Student: A phenylalanine stands out on one helix of this site, in an HPt domain-containing protein from Pseudomonadota. How does the nanobody meet it?

The target sequence: MDESVIDRAVYAELRDTTGAEFVAELVDTFIEEGPGMLAELRAARVESNAERFRRAAHSLKSNGRTFGAVKLTALAREFELKGLDADPVRDVGGLAALEAEYARAVAELKALRNG

The starting nanobody: QLQLVESGGGLVQAGGSLRLSCTASGSSRGMGWFRQGPGKEREFVAVIGWRGGSTYYVDSVKGRFTISRDNAKNTLYLQMNSLKSEDTAVYYCAANKYLDLDEWDYWGKGTRVTVSS

Computed backbone of the complex, before any changes:
Amino acid sequence: MDESVIDRAVYAELRDTTGAEFVAELVDTFIEEGPGMLAELRAARVESNAERFRRAAHSLKSNGRTFGAVKLTALAREFELKGLDADPVRDVGGLAALEAEYARAVAELKALRNG
Amino acid sequence: QLQLVESGGGLVQAGGSLRLSCTASGSSRGMGWFRQGPGKEREFVAVIGWRGGSTYYVDSVKGRFTISRDNAKNTLYLQMNSLKSEDTAVYYCAANKYLDLDEWDYWGKGTRVTVSS
């Protein structure tokens, strides 16, 4: 697998463009709100609410792209594109994979924010 | 769902100042200002975070514009000083649930700023 957790060139460009203080606040906000984004996906799946599901997936995709979280972005994009039509078993397993990738992204973003 | 109402626009001479306000019907993490000049696409102006108050501005307004917010009143401000004719635009308040530079969920209807020579 050739993908890193965080594309360092993307992160560096964000920091160069917006400044270290603003990037740190972006990271802090993502850490605080990410669990809520993941909870939205789970709730929308339980409710069979396709539009709510797509919007939550879109939010995760957009946030992941902002930081260069390559795998997180790719997983979220799959949910955005496939929606509730994904295999229920695979969709549940896919959410676990997404949550795991979110945790890895958070860990690396904390290190980058502090560096 | 979140309602944003801008105010404070008007006619001002070049070199002058205006202060824009935007009142939100509830709280949000990211708030920012955009503008759309005559015949132009809407462009980013400034954004402010909610906890630390960190700000980011487009280069063309740095040093002239100051974004601020009052979280107790759910109100966003833009202090515009040393106005130029290029600043003529409809100014829009925008908000999102997450602090995100690329995705904005809620928009006001805008307030017009005209800078005359």

Tutor: Numbering sequentially along each chain, that is target Phe22, and binder Val47, Ser54, Tyr56 and Leu101 gather around it. Nearby, target Glu25 hydrogen-bonds to the backbone of a binder loop. All structures and outcomes here are computed predictions, with no experimental test behind them.

Student: What does p.Tyr98Asp do in the binder?

Tutor: Tyr98 rests against target Glu33, Met37 and Ser59. Computed binding goes up, and this variant becomes the parent sequence for the next step. Asp98 hydrogen-bonds to target Ser59 and contacts Ser62, suggesting that a short polar group suits these hydroxyls.

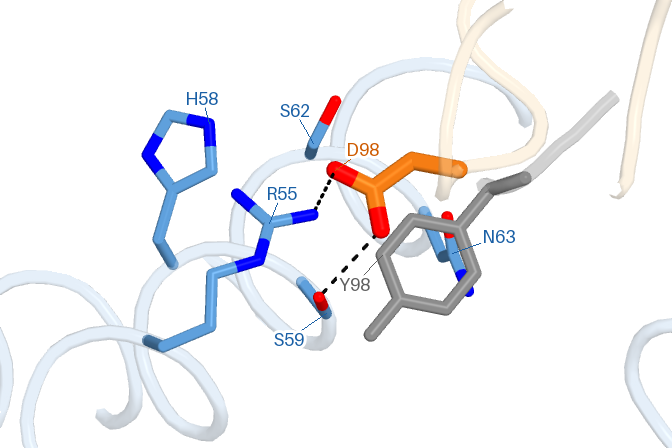
Binder p.Tyr98Asp near target Ser59 and Ser62, with the old side chain in gray overlaid on the new pose, the new one in orange and target residues in blue. These views use one predicted model apiece and draw its polar contacts as dashes; the text counts only contacts that most of the models share.

Student: And p.Asn96Asp?

Tutor: Asn96 has no steady contact with the target. Predicted affinity is far lower, and no reliable pose emerges. The contacts do not explain why.

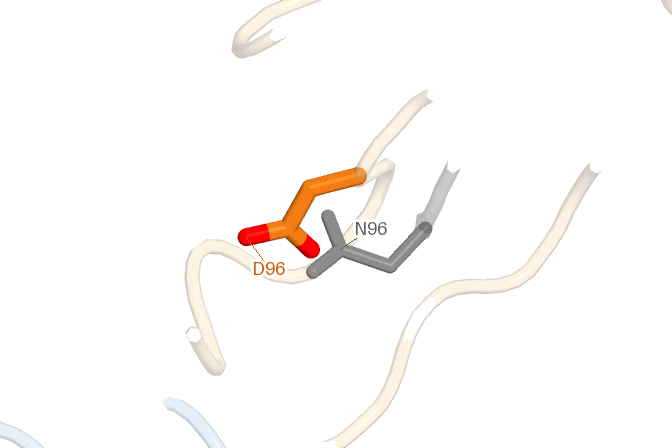
Binder p.Asn96Asp, with no target residue near enough to draw.

Student: What about p.Ser54Tyr?

Tutor: Ser54 touches target Phe22 and hydrogen-bonds to Glu25 through both backbone and side chain. The variant scores below the parent sequence. Tyr54 lies against target Thr18 and Phe22 but loses the Glu25 bonds, which the added packing probably cannot repay.

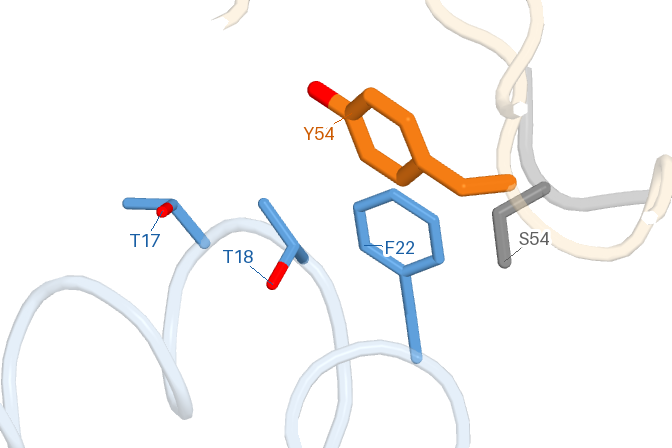
Binder p.Ser54Tyr, with the old binder overlaid on the new pose, beside target Thr17, Thr18 and Phe22.

Student: How does p.Gly53Ala fare?

Tutor: Gly53 only grazes target Glu25. Computed binding goes down sharply, leaving no dependable pose. The loop may need a backbone shape that glycine adopts more easily.

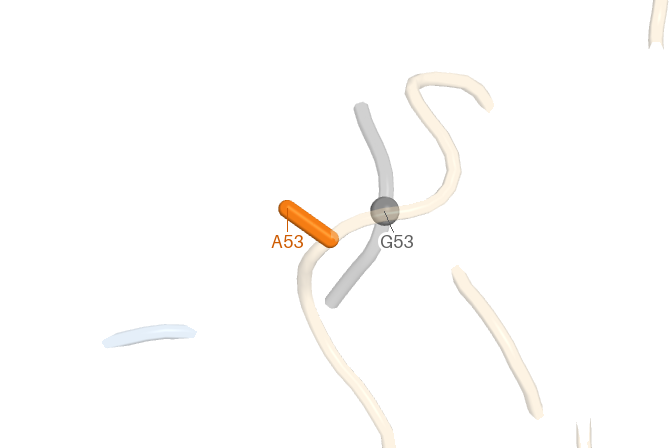
Binder p.Gly53Ala, with no target residue within drawing range.

Student: Suppose p.Gly49Tyr, p.Gly52Ser and p.Glu103Asn come together?

Tutor: Gly49 brushes target Phe22 and Glu25, the Gly52 backbone bonds to Glu25, and Glu103 forms a salt bridge with target Arg65. This is expected to be a much weaker binder, and it cannot be placed with confidence. Crowding at the former glycines is plausible, but this step isolates no substitution.

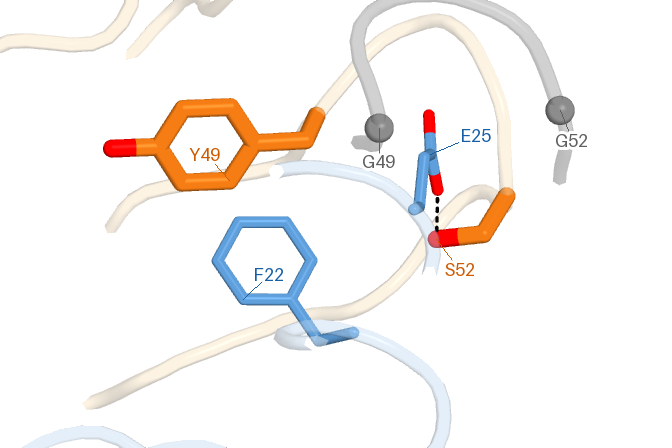
Binder p.Gly49Tyr and p.Gly52Ser near target Phe22 and Glu25.

Student: What of p.Arg29Asn, p.Gly49Leu and p.Lys97Leu together?

Tutor: Arg29 makes a salt bridge with target Glu33, Gly49 again hardly reaches the target, and Lys97 sits near the like-charged target Arg55. Predicted affinity is higher, and all three are carried forward. Asn29 hydrogen-bonds to Glu33, Leu49 nestles against target Phe22, Glu25 and Leu26, and Leu97 just brushes Arg55. Filling a gap and easing repulsion may both help, though the credit cannot be divided.

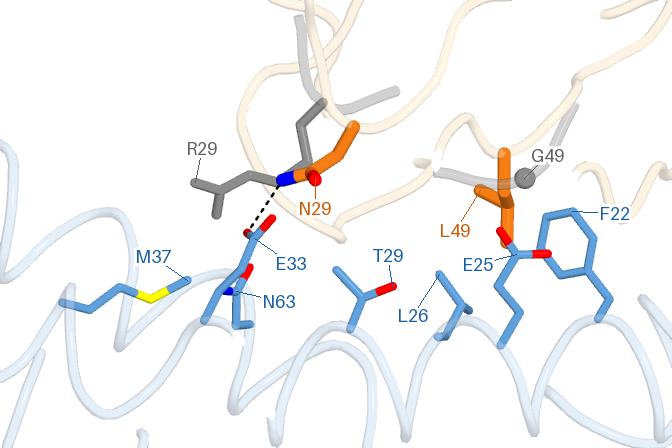
Binder p.Gly49Leu and p.Arg29Asn near target Phe22, Glu25, Leu26 and Glu33.

Student: What happens with p.Leu49His?

Tutor: Leu49 covers target Phe22, Glu25 and Leu26. With histidine, the design scores far below the parent sequence. His49 hydrogen-bonds to target Thr29 and the Glu25 backbone, but leaves Phe22. Its rigid ring may fit this space poorly despite the new bonds.

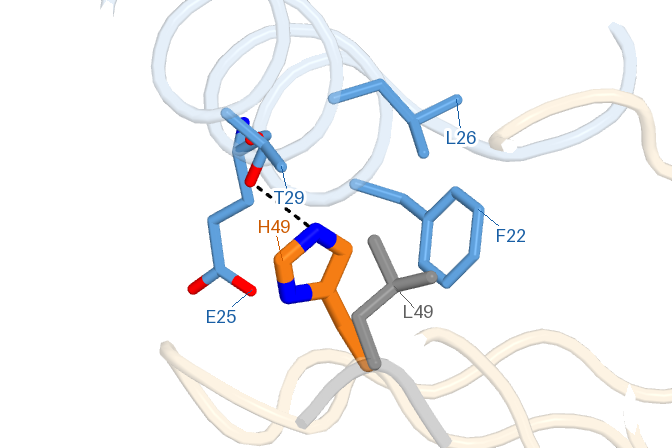
Binder p.Leu49His among target Phe22, Glu25, Leu26 and Thr29.

Student: And p.Asp100Pro?

Tutor: Asp100 touches target Ser62 and pairs with the charge of Arg65. Computed binding goes down. Pro100 still meets Ser62, but the salt bridge goes, and binder Leu99 loses its contact with target Phe30 and its backbone bonds to Asn63 and Thr66. Proline probably distorts the loop.

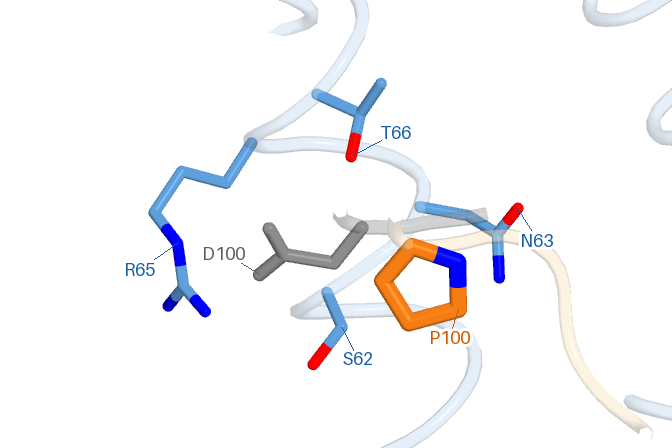
Binder p.Asp100Pro beside target Ser62, Asn63, Arg65 and Thr66.

Student: What does p.Gly52Asn do?

Tutor: Gly52 holds target Glu25 through a backbone hydrogen bond. Predicted affinity is much lower, with no trustworthy pose. Together with the earlier serine variant, this suggests the turn has little tolerance for a side chain here.

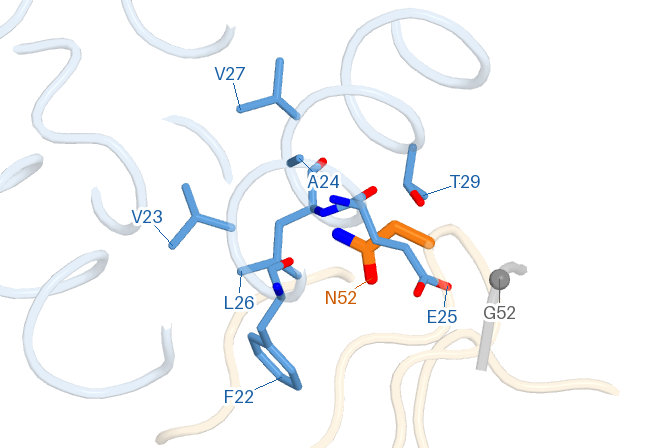
Binder p.Gly52Asn, overlaid on the earlier design's pose, near target Phe22, Glu25 and Thr29.

Student: How about p.Gly30Leu?

Tutor: Binder Gly30 makes no lasting target contact. The variant is expected to be a stronger binder and becomes the parent sequence. Leu30 only skims target Phe22, so contacts hardly explain the gain; it might support the neighbouring loops.

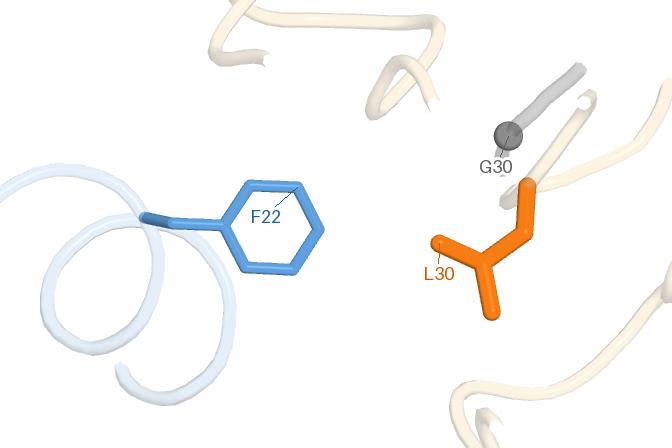
Binder p.Gly30Leu near target Phe22.

Student: What follows from p.Leu49Asn, p.Tyr56Phe and p.Asp100Asn in one step?

Tutor: Leu49 lies on target Phe22, Glu25 and Leu26, and Tyr56 on target Thr17, Thr18 and Phe22. Asp100 bridges to target Arg65 and bonds to Thr66 through its backbone. Computed binding is about unchanged, so the parent sequence stays. Asn49 trades Phe22 and Leu26 for a hydrogen bond to target Thr29, Phe56 keeps the ring contacts, and Asn100 keeps the backbone bond without the bridge. Asparagine may fit at 49 because it is close to leucine in size, though opposing effects could cancel.

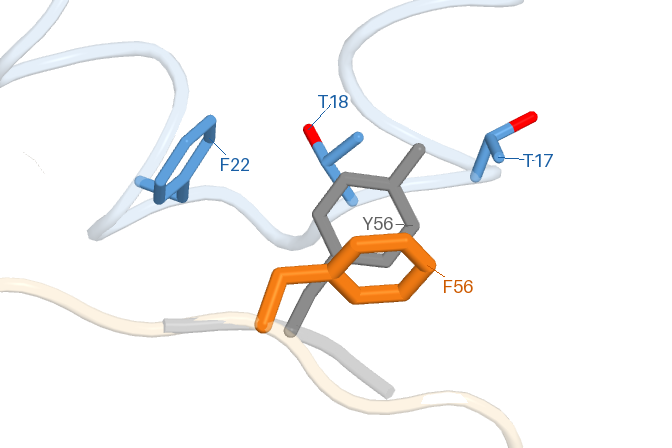
Binder p.Tyr56Phe beside target Thr17, Thr18 and Phe22.

Student: And p.Thr55Met?

Tutor: Thr55 scarcely reaches target Phe22. The variant scores about level with the parent sequence and is not kept. Met55 is just as peripheral, which probably explains that.

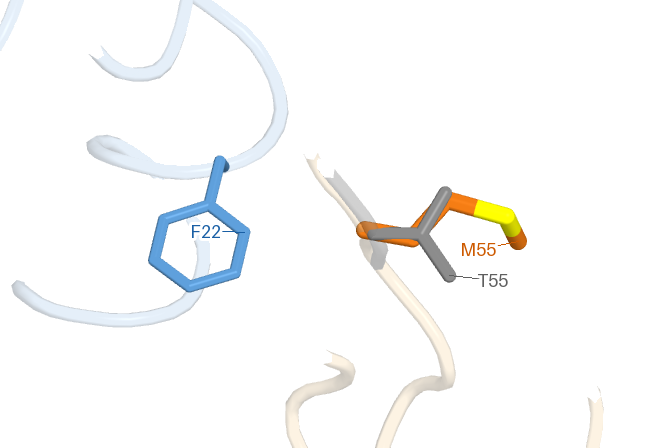
Binder p.Thr55Met near target Phe22.

Student: How does p.Leu49Arg fare?

Tutor: Leu49 still sits against target Phe22, Glu25 and Leu26. With arginine, predicted affinity is lower. Arg49 gains a salt bridge to Glu25 and a hydrogen bond to target Thr29, but leaves Phe22 and Leu26, while binder Gly52 and Gly53 lose their Glu25 bonds. The long side chain may compete with the loop for that glutamate.

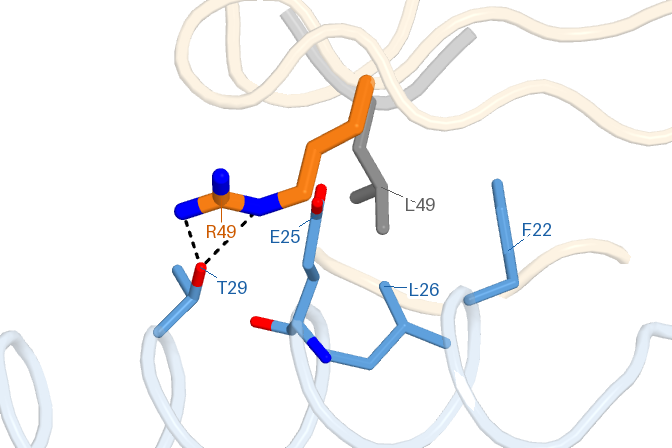
Binder p.Leu49Arg among target Phe22, Glu25, Leu26 and Thr29.

Student: What about combining p.Asn29Leu, p.Asp98Asn and p.Leu99Tyr?

Tutor: Asn29 hydrogen-bonds to target Glu33 and Asp98 to target Ser59, while Leu99 tucks against target Leu26, Thr29, Phe30 and Asn63. The combination is expected to be a weaker binder. Leu29 touches Glu33 without bonding, Asn98 keeps the Ser59 bond, and Tyr99 adds target Phe67 to the old contacts. The lost bond, the lost charge or the extra bulk could each be responsible.

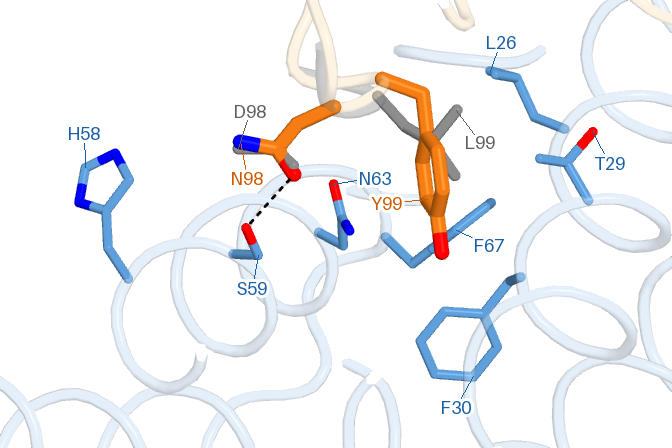
Binder p.Leu99Tyr and p.Asp98Asn near target Leu26, Phe30, Ser59, Asn63 and Phe67.

Student: What does p.Glu103Asn do alone?

Tutor: Glu103 forms a salt bridge with target Arg65. Predicted affinity is much the same, and the parent sequence stands. Asn103 makes only glancing contact with Arg65, so the bridge seems dispensable. That points to the glycine substitutions as the likelier trouble in the earlier combination.

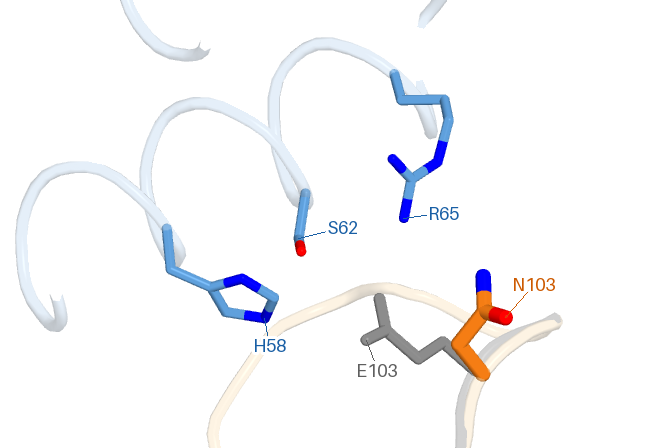
Binder p.Glu103Asn near target His58, Ser62 and Arg65.

Student: And p.Asp100Gln?

Tutor: Asp100 has its salt bridge to target Arg65 and backbone bond to Thr66. Computed binding holds roughly steady, and aspartate stays. Gln100 gives up both and leans on target Ser62, so proline's penalty more likely comes from backbone shape than from lost charge.

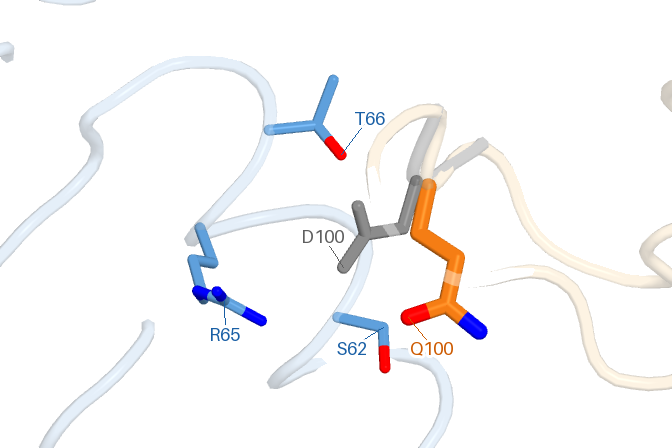
Binder p.Asp100Gln beside target Ser62, Arg65 and Thr66.

Student: Which variant ranks highest overall?

Tutor: The one carrying p.Arg29Asn, p.Gly30Leu, p.Gly49Leu, p.Lys97Leu and p.Tyr98Asp. It scores far above the start, with a confidently predicted interface.

Its sequence: QLQLVESGGGLVQAGGSLRLSCTASGSSNLMGWFRQGPGKEREFVAVILWRGGSTYYVDSVKGRFTISRDNAKNTLYLQMNSLKSEDTAVYYCAANLDLDLDEWDYWGKGTRVTVSS

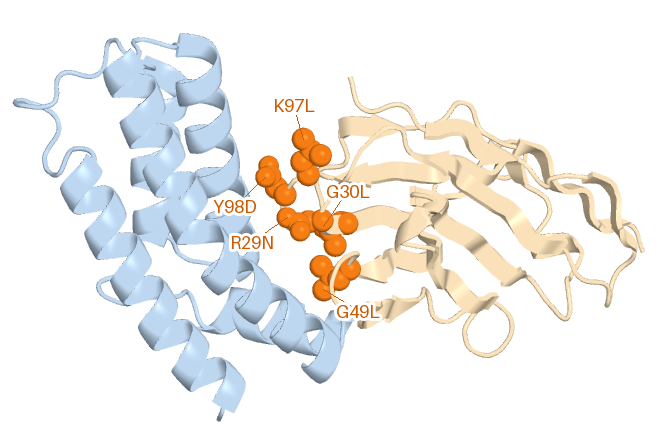
The whole final complex, with the target pale blue, the binder pale orange and side chains that differ from the start as orange spheres.

Student: So what does this target want from a binder?

Tutor: The predictions favor nonpolar cover for target Phe22, Leu26 and Phe30, supplied by binder Val47, Leu49, Leu99, Leu101 and an aromatic ring at 56. They also favor binder Gly52, Gly53 and Ser54 cradling target Glu25, aspartate at 98 facing target Ser59, and leucine at binder position 30. Binder Asn29, Leu49 and Leu97 are favored as a group, while positions 55, 100 and 103 tolerate some change.

They disfavor larger residues at binder positions 52 to 54, histidine or arginine at 49, aspartate at 96 and proline at 100. In these models, a new hydrogen bond or salt bridge is a poor trade if it costs the close fit around target Phe22 and Glu25.